The target was a DUF6933 domain-containing protein from Alkalispirochaeta.

Target sequence: MILRLTAKSLKKIRTTEIDHEENQEKEKSLNEWYVNHFTLDRKGFFIITESKSLYSKIVPSAGSSKRKAFEVMIKNAFQEIENDHDFAKDKLSEEDMLICKTNNRSILGSQTDLIRMAKGIYYCHFEDADLSKINETPMSYTGSFPNKDIMEEIRKRKCF

Starting minibinder: MREIIRSMRDLRKSYLRLVRRAVRRYERHGAGDPEAKRRLRRFLARLYDAYSEVAHKLAAKLQ

A model of the two together, with the target as the first chain:
Amino acid sequence: MILRLTAKSLKKIRTTEIDHEENQEKEKSLNEWYVNHFTLDRKGFFIITESKSLYSKIVPSAGSSKRKAFEVMIKNAFQEIENDHDFAKDKLSEEDMLICKTNNRSILGSQTDLIRMAKGIYYCHFEDADLSKINETPMSYTGSFPNKDIMEEIRKRKCF
Amino acid sequence: MREIIRSMRDLRKSYLRLVRRAVRRYERHGAGDPEAKRRLRRFLARLYDAYSEVAHKLAAKLQ
Repeated sequence: MILRLTAKSLKKIRTTEIDHEENQEKEKSLNEWYVNHFTLDRKGFFIITESKSLYSKIVPSAGSSKRKAFEVMIKNAFQEIENDHDFAKDKLSEEDMLICKTNNRSILGSQTDLIRMAKGIYYCHFEDADLSKINETPMSYTGSFPNKDIMEEIRKRKCF
Repeated sequence: MREIIRSMRDLRKSYLRLVRRAVRRYERHGAGDPEAKRRLRRFLARLYDAYSEVAHKLAAKLQ
């Protein structure tokens, strides 16, 4: 699995070493996720975005000040996705993770828009905000919903 | 189809610009003021409802 971190995200986890993605060959869908860092009401967060669907998970960044702690946080975030969608096989949290740099401005632009949407949702409800609602609106530049675009790949993982 | 996708993108950009302006104004001038917080919540809720209604109508045309 490839995690593509922005410069801000790499600085947040204090990582100076990135992995070489040419040493890993993954043919599975849901294999590339973009990670960006942002602040919201003076709290730090990561947004973790699947590169094709733009499906996103937002988690607190507190306690992720080292690469190992960050990898644990990412595995926990994937476990939440798996539980929310009743994964029966091909669990995301069981994949080996490569930490790499971002390489697609269009995905980063979409991720910035998702962050702004999340801020809009947060300031409607504050502590009661459901930030997963960023996946339920047609926010994609492709005219698609992140929840809809990821559903075929999720469906494949719900059955043995 | 291209015109609809372009309209969705333009609508999203307009929505997000208004959200950014309202949030920045609150953070600079309204933080700690309960009335400013209530005004922000009401404005953003109304703005989201307007955006969402138009965005869903546009998305339905792509089906």

Every structure and every effect on binding here came from a model's assessment of the interface, computed rather than measured.

## Mutant 1

We began with glutamate in place of the binder's Arg9, glutamine in place of both Arg12 and Tyr15, and tyrosine in place of Leu44. Arg9 had no steady partner; on the target, Arg12 formed a salt bridge with Asp113, Tyr15 grazed Met117, and Leu44 rested on Tyr123.

Predicted binding was far weaker, and the model could not place the binder reliably. Losing the salt bridge was one plausible cause among several.

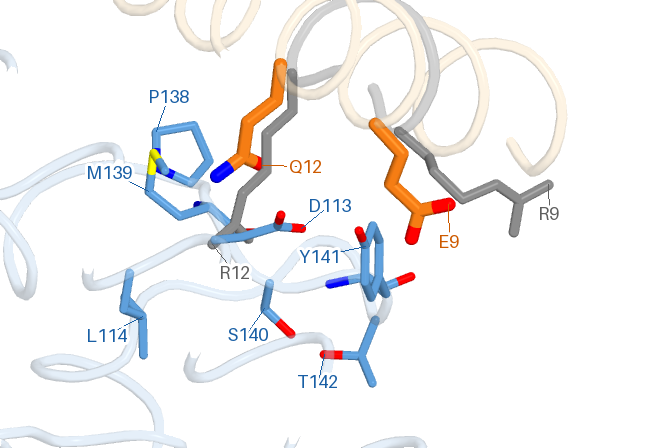
Glutamine in place of Arg12 and glutamate in place of Arg9 (old side chains gray, new orange), with target residues in blue, including Asp113 and Met139. These views use one predicted model apiece and draw its polar contacts as dashes; the text counts only contacts that most of the models share.

## Mutant 2

Next came aspartate alone in place of Tyr15, the ring that brushed the target's Met117.

By the model, this mutant was much less likely to bind than the start. No dependable arrangement emerged, perhaps because a short, charged side chain suited that greasy methionine poorly.

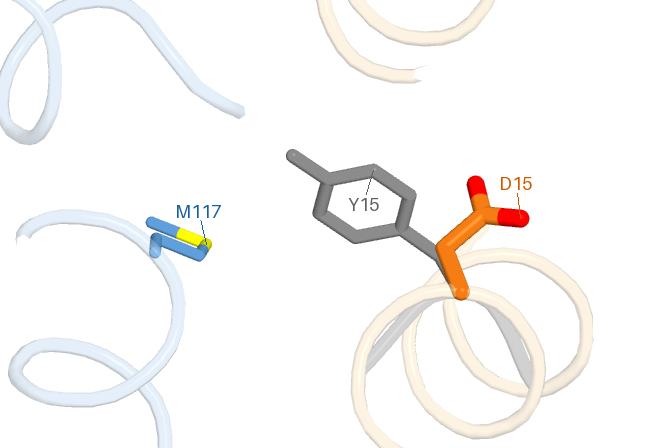
Aspartate in place of Tyr15, with target Met117.

## Mutant 3

Then we had aspartate in place of Arg20, which sat on the first helix near the target's Arg116.

Predicted binding grew stronger, making this the running best. Asp20 formed salt bridges with the target's Arg116 and Lys119, so the likely gain was turning repulsion into attraction. Nearby, binder Val19 and Val23 settled against target Gly120 and Lys119, respectively.

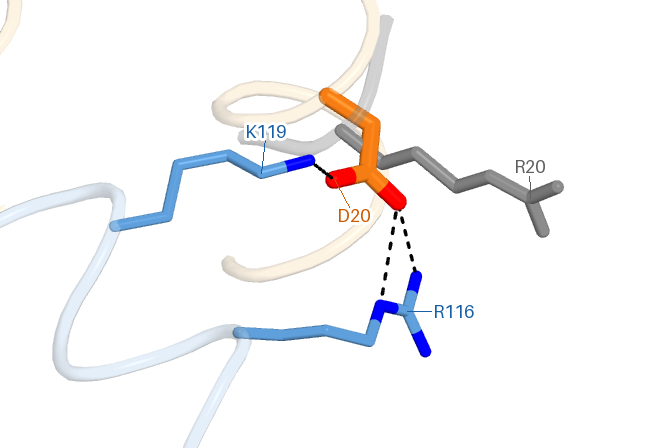
Aspartate in place of Arg20, with target Arg116 and Lys119.

## Mutant 4

Over on the second helix, methionine went in place of Ser52, which only just reached the target's Thr137.

The model found this mutant much more likely to bind, and the mutation was kept. Met52 lay against target Glu136 and Thr137, its longer side chain probably covering surface that serine could not. Elsewhere, binder Ile5 met target Tyr141 and binder Tyr26 met target Phe126, although some hydrogen bonds disappeared.

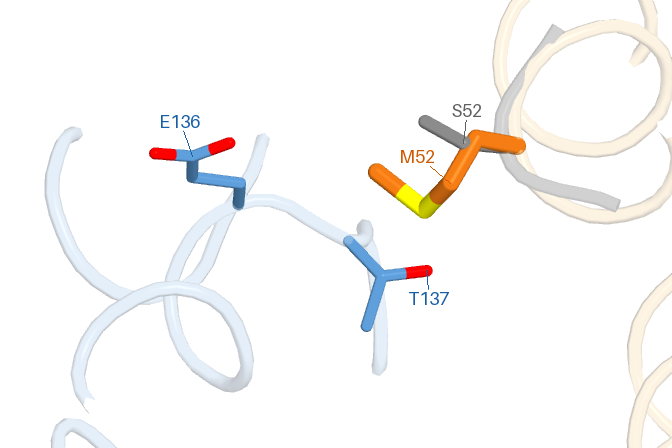
Methionine in place of Ser52, with target Glu136 and Thr137.

## Mutant 5

Here we had phenylalanine in place of both Tyr15 and Arg41, serine in place of Met52, and tyrosine in place of Ala55. On the target, Tyr15 skimmed Met117 and Gly120, Arg41 hydrogen-bonded to the Cys124 backbone, Met52 covered Glu136 and Thr137, and Ala55 grazed Pro138.

The result was far weaker predicted binding, with no trustworthy placement. Undoing the helpful methionine probably contributed.

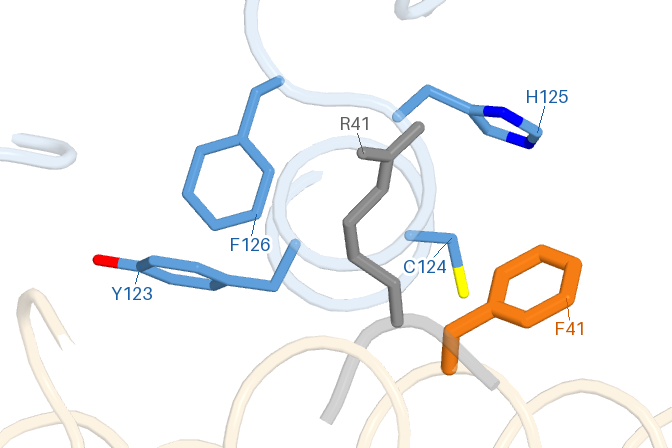
Phenylalanine in place of Arg41, with target Tyr123 through Phe126.

## Mutant 6

What about isoleucine in place of Leu16, which leaned on the target's Asp113, Arg116 and Met117?

Predicted binding was essentially unchanged, so leucine stayed. Isoleucine touched the same residues, presumably because it offered similar hydrophobic bulk.

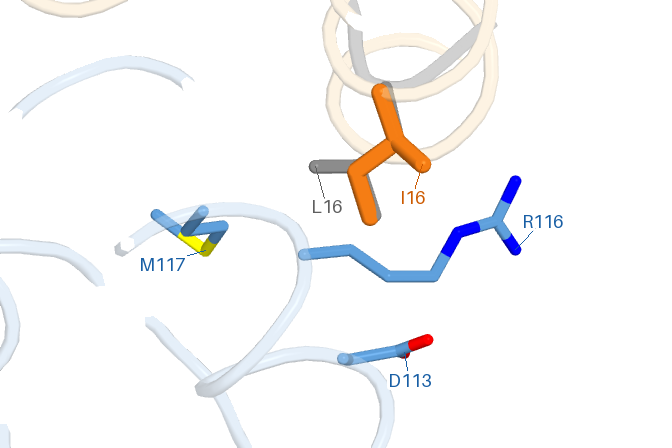
Isoleucine in place of Leu16, with target Asp113, Arg116 and Met117.

## Mutant 7

At that same patch came tyrosine in place of Leu16, together with lysine in place of Arg41, glutamate in place of Leu44, and glycine in place of Leu62. On the target, Arg41 contacted Cys124 and Phe126, Leu44 met Tyr123, and Leu62 brushed the loop around Gly143.

This combination was more likely to bind, by the model, and all four mutations entered the running best. Tyr16 kept leucine's contacts and added hydrogen bonds to target Asp113, including its backbone. Lys41 lost arginine's hydrogen bond but lay along target Cys124 through Phe126; Glu44 touched target Tyr123 and Cys124, and Gly62 grazed target Tyr141. Tyrosine's hydroxyl offered an appealing explanation, but that mutation was never tested alone.

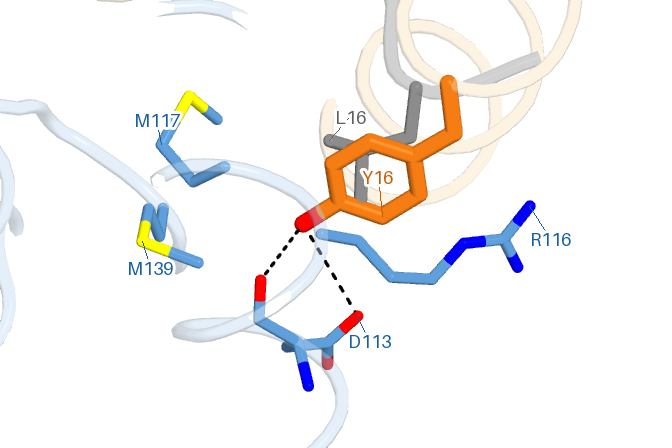
Tyrosine in place of Leu16, with target Asp113, Arg116, Met117 and Met139.

## Mutant 8

Late in the first helix, glycine went in place of Tyr26, which rested against the target's Phe126.

Predicted binding became much weaker. Gly26 scarcely reached target Tyr123, the binder shifted, and its Arg12 lost the salt bridge to target Asp113. The ring may have helped hold the whole helix in position.

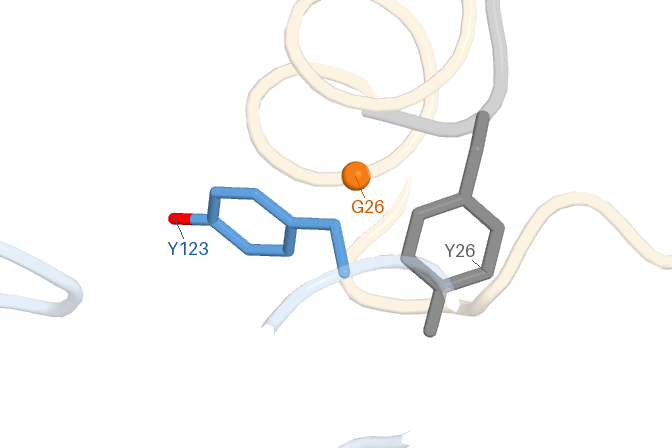
Glycine in place of Tyr26, with target Tyr123.

## Mutant 9

We stayed at that contact with the target's Phe126, this time with isoleucine in place of Tyr26.

The model judged binding far less likely than for the running best and found no convincing arrangement. Hydrophobicity alone seemed insufficient: a branched side chain may have lacked the ring's reach and flat face.

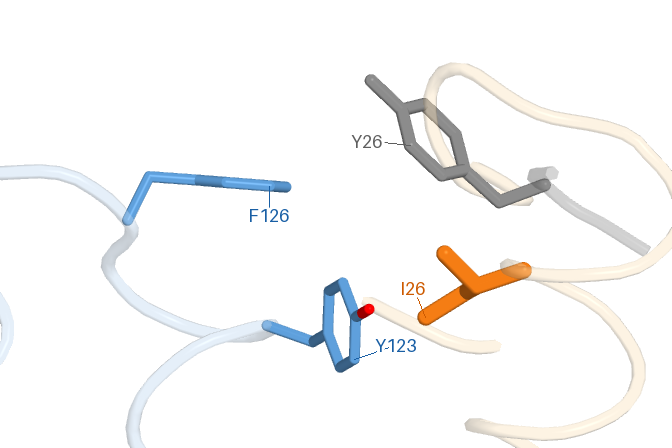
Isoleucine in place of Tyr26, with target Tyr123 and Phe126.

## Mutant 10

This one carried tryptophan in place of Arg12, methionine in place of Glu44, alanine in place of Tyr51, and asparagine in place of Ala55. On the target, Arg12 held Asp113 and Met139, Glu44 met Tyr123 and Cys124, Tyr51 engaged Met117, Thr137 and the Pro138 backbone, and Ala55 sat against Pro138.

Predicted binding was weaker. Trp12 lay on target Met117 without arginine's polar bonds, Met44 kept glutamate's partners, Ala51 lost steady contact, and Asn55 only grazed target Pro138. The losses at binder positions 12 and 51 seemed the likeliest causes, though neither was isolated.

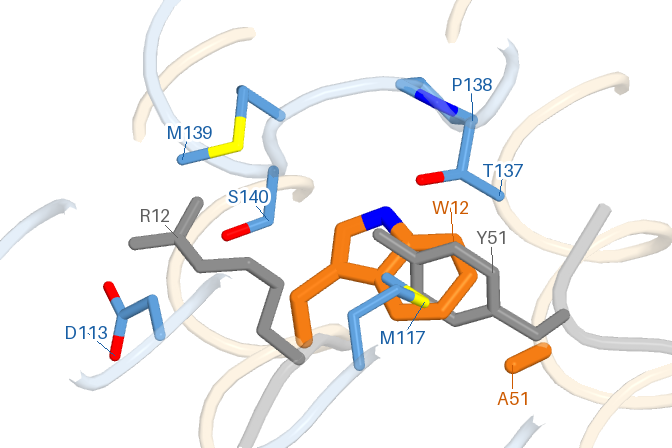
Tryptophan in place of Arg12 and alanine in place of Tyr51, with target Asp113, Met117 and Thr137 through Ser140.

## Mutant 11

Next were serine in place of Met8, glutamate in place of Tyr15, leucine in place of Lys41, and valine in place of Ala45. On the target, Met8 covered Pro138 through Ser140, Tyr15 met Met117 and Gly120, Lys41 spanned Cys124 through Phe126, and Ala45 brushed Cys124.

Binding was much less likely, by the model, which left the binder's position uncertain. An acid at position 15 echoed the second mutant, but shortening Met8 could also have mattered.

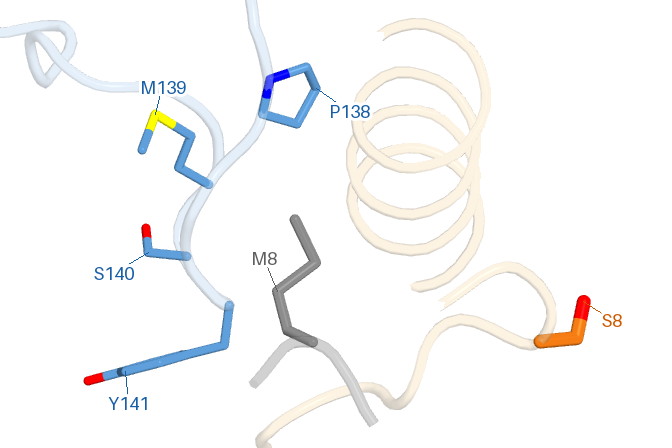
Serine in place of Met8, with target Pro138 through Tyr141.

## Mutant 12

Then came glutamine in place of Arg12, glutamate in place of Asp20, phenylalanine in place of Tyr51, and lysine in place of Ala55. Arg12 paired with target Asp113, and Asp20 with target Arg116 and Lys119; Tyr51 and Ala55 both contacted target Pro138.

Predicted binding came out far weaker, with no reliable complex to inspect. Possible causes included losing arginine's charge, losing tyrosine's hydroxyl, or crowding the proline.

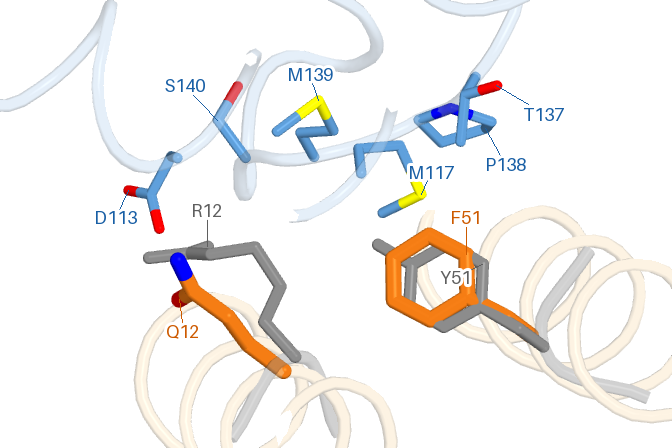
Glutamine in place of Arg12 and phenylalanine in place of Tyr51, with target residues including Asp113 and Pro138.

## Mutant 13

Near the binder's amino terminus, phenylalanine went in place of Ile4, which touched the target's Tyr141.

The model rated binding about equally likely, and the running best stood. Phe4 merely skimmed target Ser140, and binder His56 left target Pro138. The contacts did not explain why this cost so little.

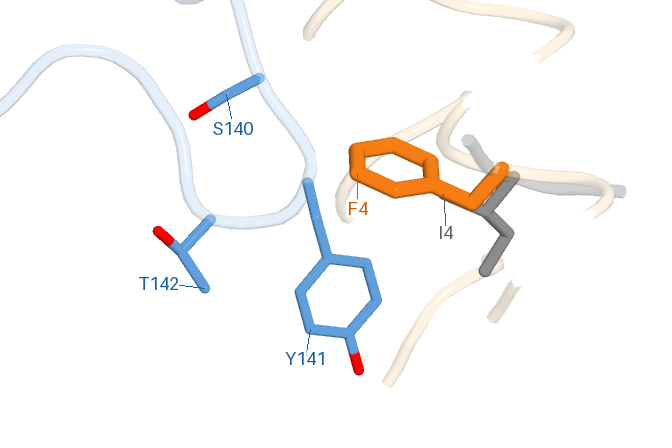
Phenylalanine in place of Ile4, with target Ser140, Tyr141 and Thr142.

## Mutant 14

We then saw phenylalanine in place of Tyr26, glutamine in place of Glu27, glutamate in place of Lys37, and glycine in place of Glu44. On the target, Tyr26 and Lys37 touched Phe126, Lys37 also paired with Glu127, Glu27 grazed Tyr123, and Glu44 met Tyr123 and Cys124.

Much weaker predicted binding followed. Phe26 and Glu37 still touched target Phe126, and Gln27 hydrogen-bonded to target Tyr123, but the salt bridge vanished and Gly44 hardly reached target Cys124. Charge reversal and a helix-loosening glycine were both reasonable suspects.

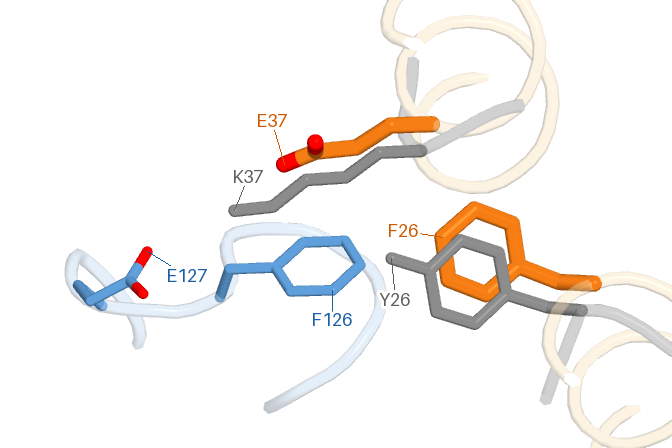
Glutamate in place of Lys37 and phenylalanine in place of Tyr26, with target Phe126 and Glu127.

## Mutant 15

Another set put phenylalanine in place of Ile5, arginine in place of Val19, glutamate in place of Lys37, and glycine in place of Ala55. On the target, Ile5 touched Tyr141, Val19 met Lys119 and Gly120, Lys37 engaged Phe126 and Glu127, and Ala55 met Pro138.

By the model, this mutant was far less likely to bind, and its placement was unresolved. Repulsion was conceivable, with Arg19 near target Lys119 and Glu37 near target Glu127.

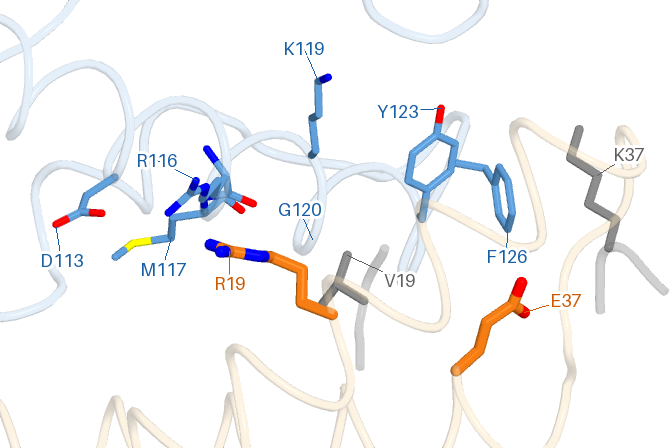
Arginine in place of Val19 and glutamate in place of Lys37, with target residues including Lys119, Gly120 and Phe126.

## Mutant 16

Here we had isoleucine in place of Asp20, proline in place of Leu40, phenylalanine in place of Tyr48, and threonine in place of Tyr51. On the target, Asp20 bridged Arg116 and Lys119, Leu40 touched Tyr123 and Phe126, and the tyrosines hydrogen-bonded to Thr137 and the Pro138 backbone, respectively.

Predicted binding was much weaker, and no credible arrangement appeared. The mutations removed those polar groups, and proline may also have disrupted the second helix.

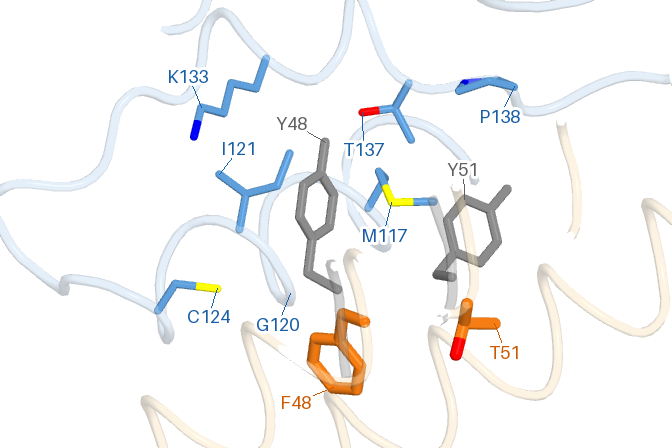
Phenylalanine in place of Tyr48 and threonine in place of Tyr51, with target residues including Ile121, Thr137 and Pro138.

## What the predictions favored

The overall best was the seventh mutant, with far stronger predicted binding than the start and a confidently modelled interface. It carried the new residues Tyr16, Asp20, Lys41, Glu44, Met52 and Gly62.

Final sequence: MREIIRSMRDLRKSYYRLVDRAVRRYERHGAGDPEAKRRLKRFEARLYDAYMEVAHKLAAKGQ

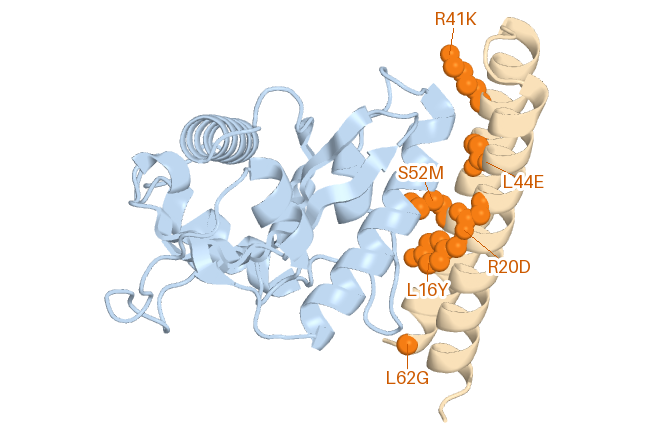
The final complex, with the target pale blue, the binder pale orange, and side chains differing from the start as orange spheres.

So what did this target want? Single mutations gave the clearest answers. The predictions favored aspartate at binder position 20, facing target Arg116 and Lys119; methionine's reach at 52, beside target Thr137; and tyrosine rings at 15 and 26, against target Met117 and Phe126, respectively.

Combined mutations, less decisively, supported positive charges at binder positions 12 and 37, opposite target Asp113 and Glu127, and hydrogen-bonding tyrosines at 16, 48 and 51. Around target Pro138, they pointed to a hydrophobic side chain at binder position 8 and a small one at 55.

The predictions argued against an acid at 15, stripping the ring from 26, and placing like charges opposite the target's charged residues.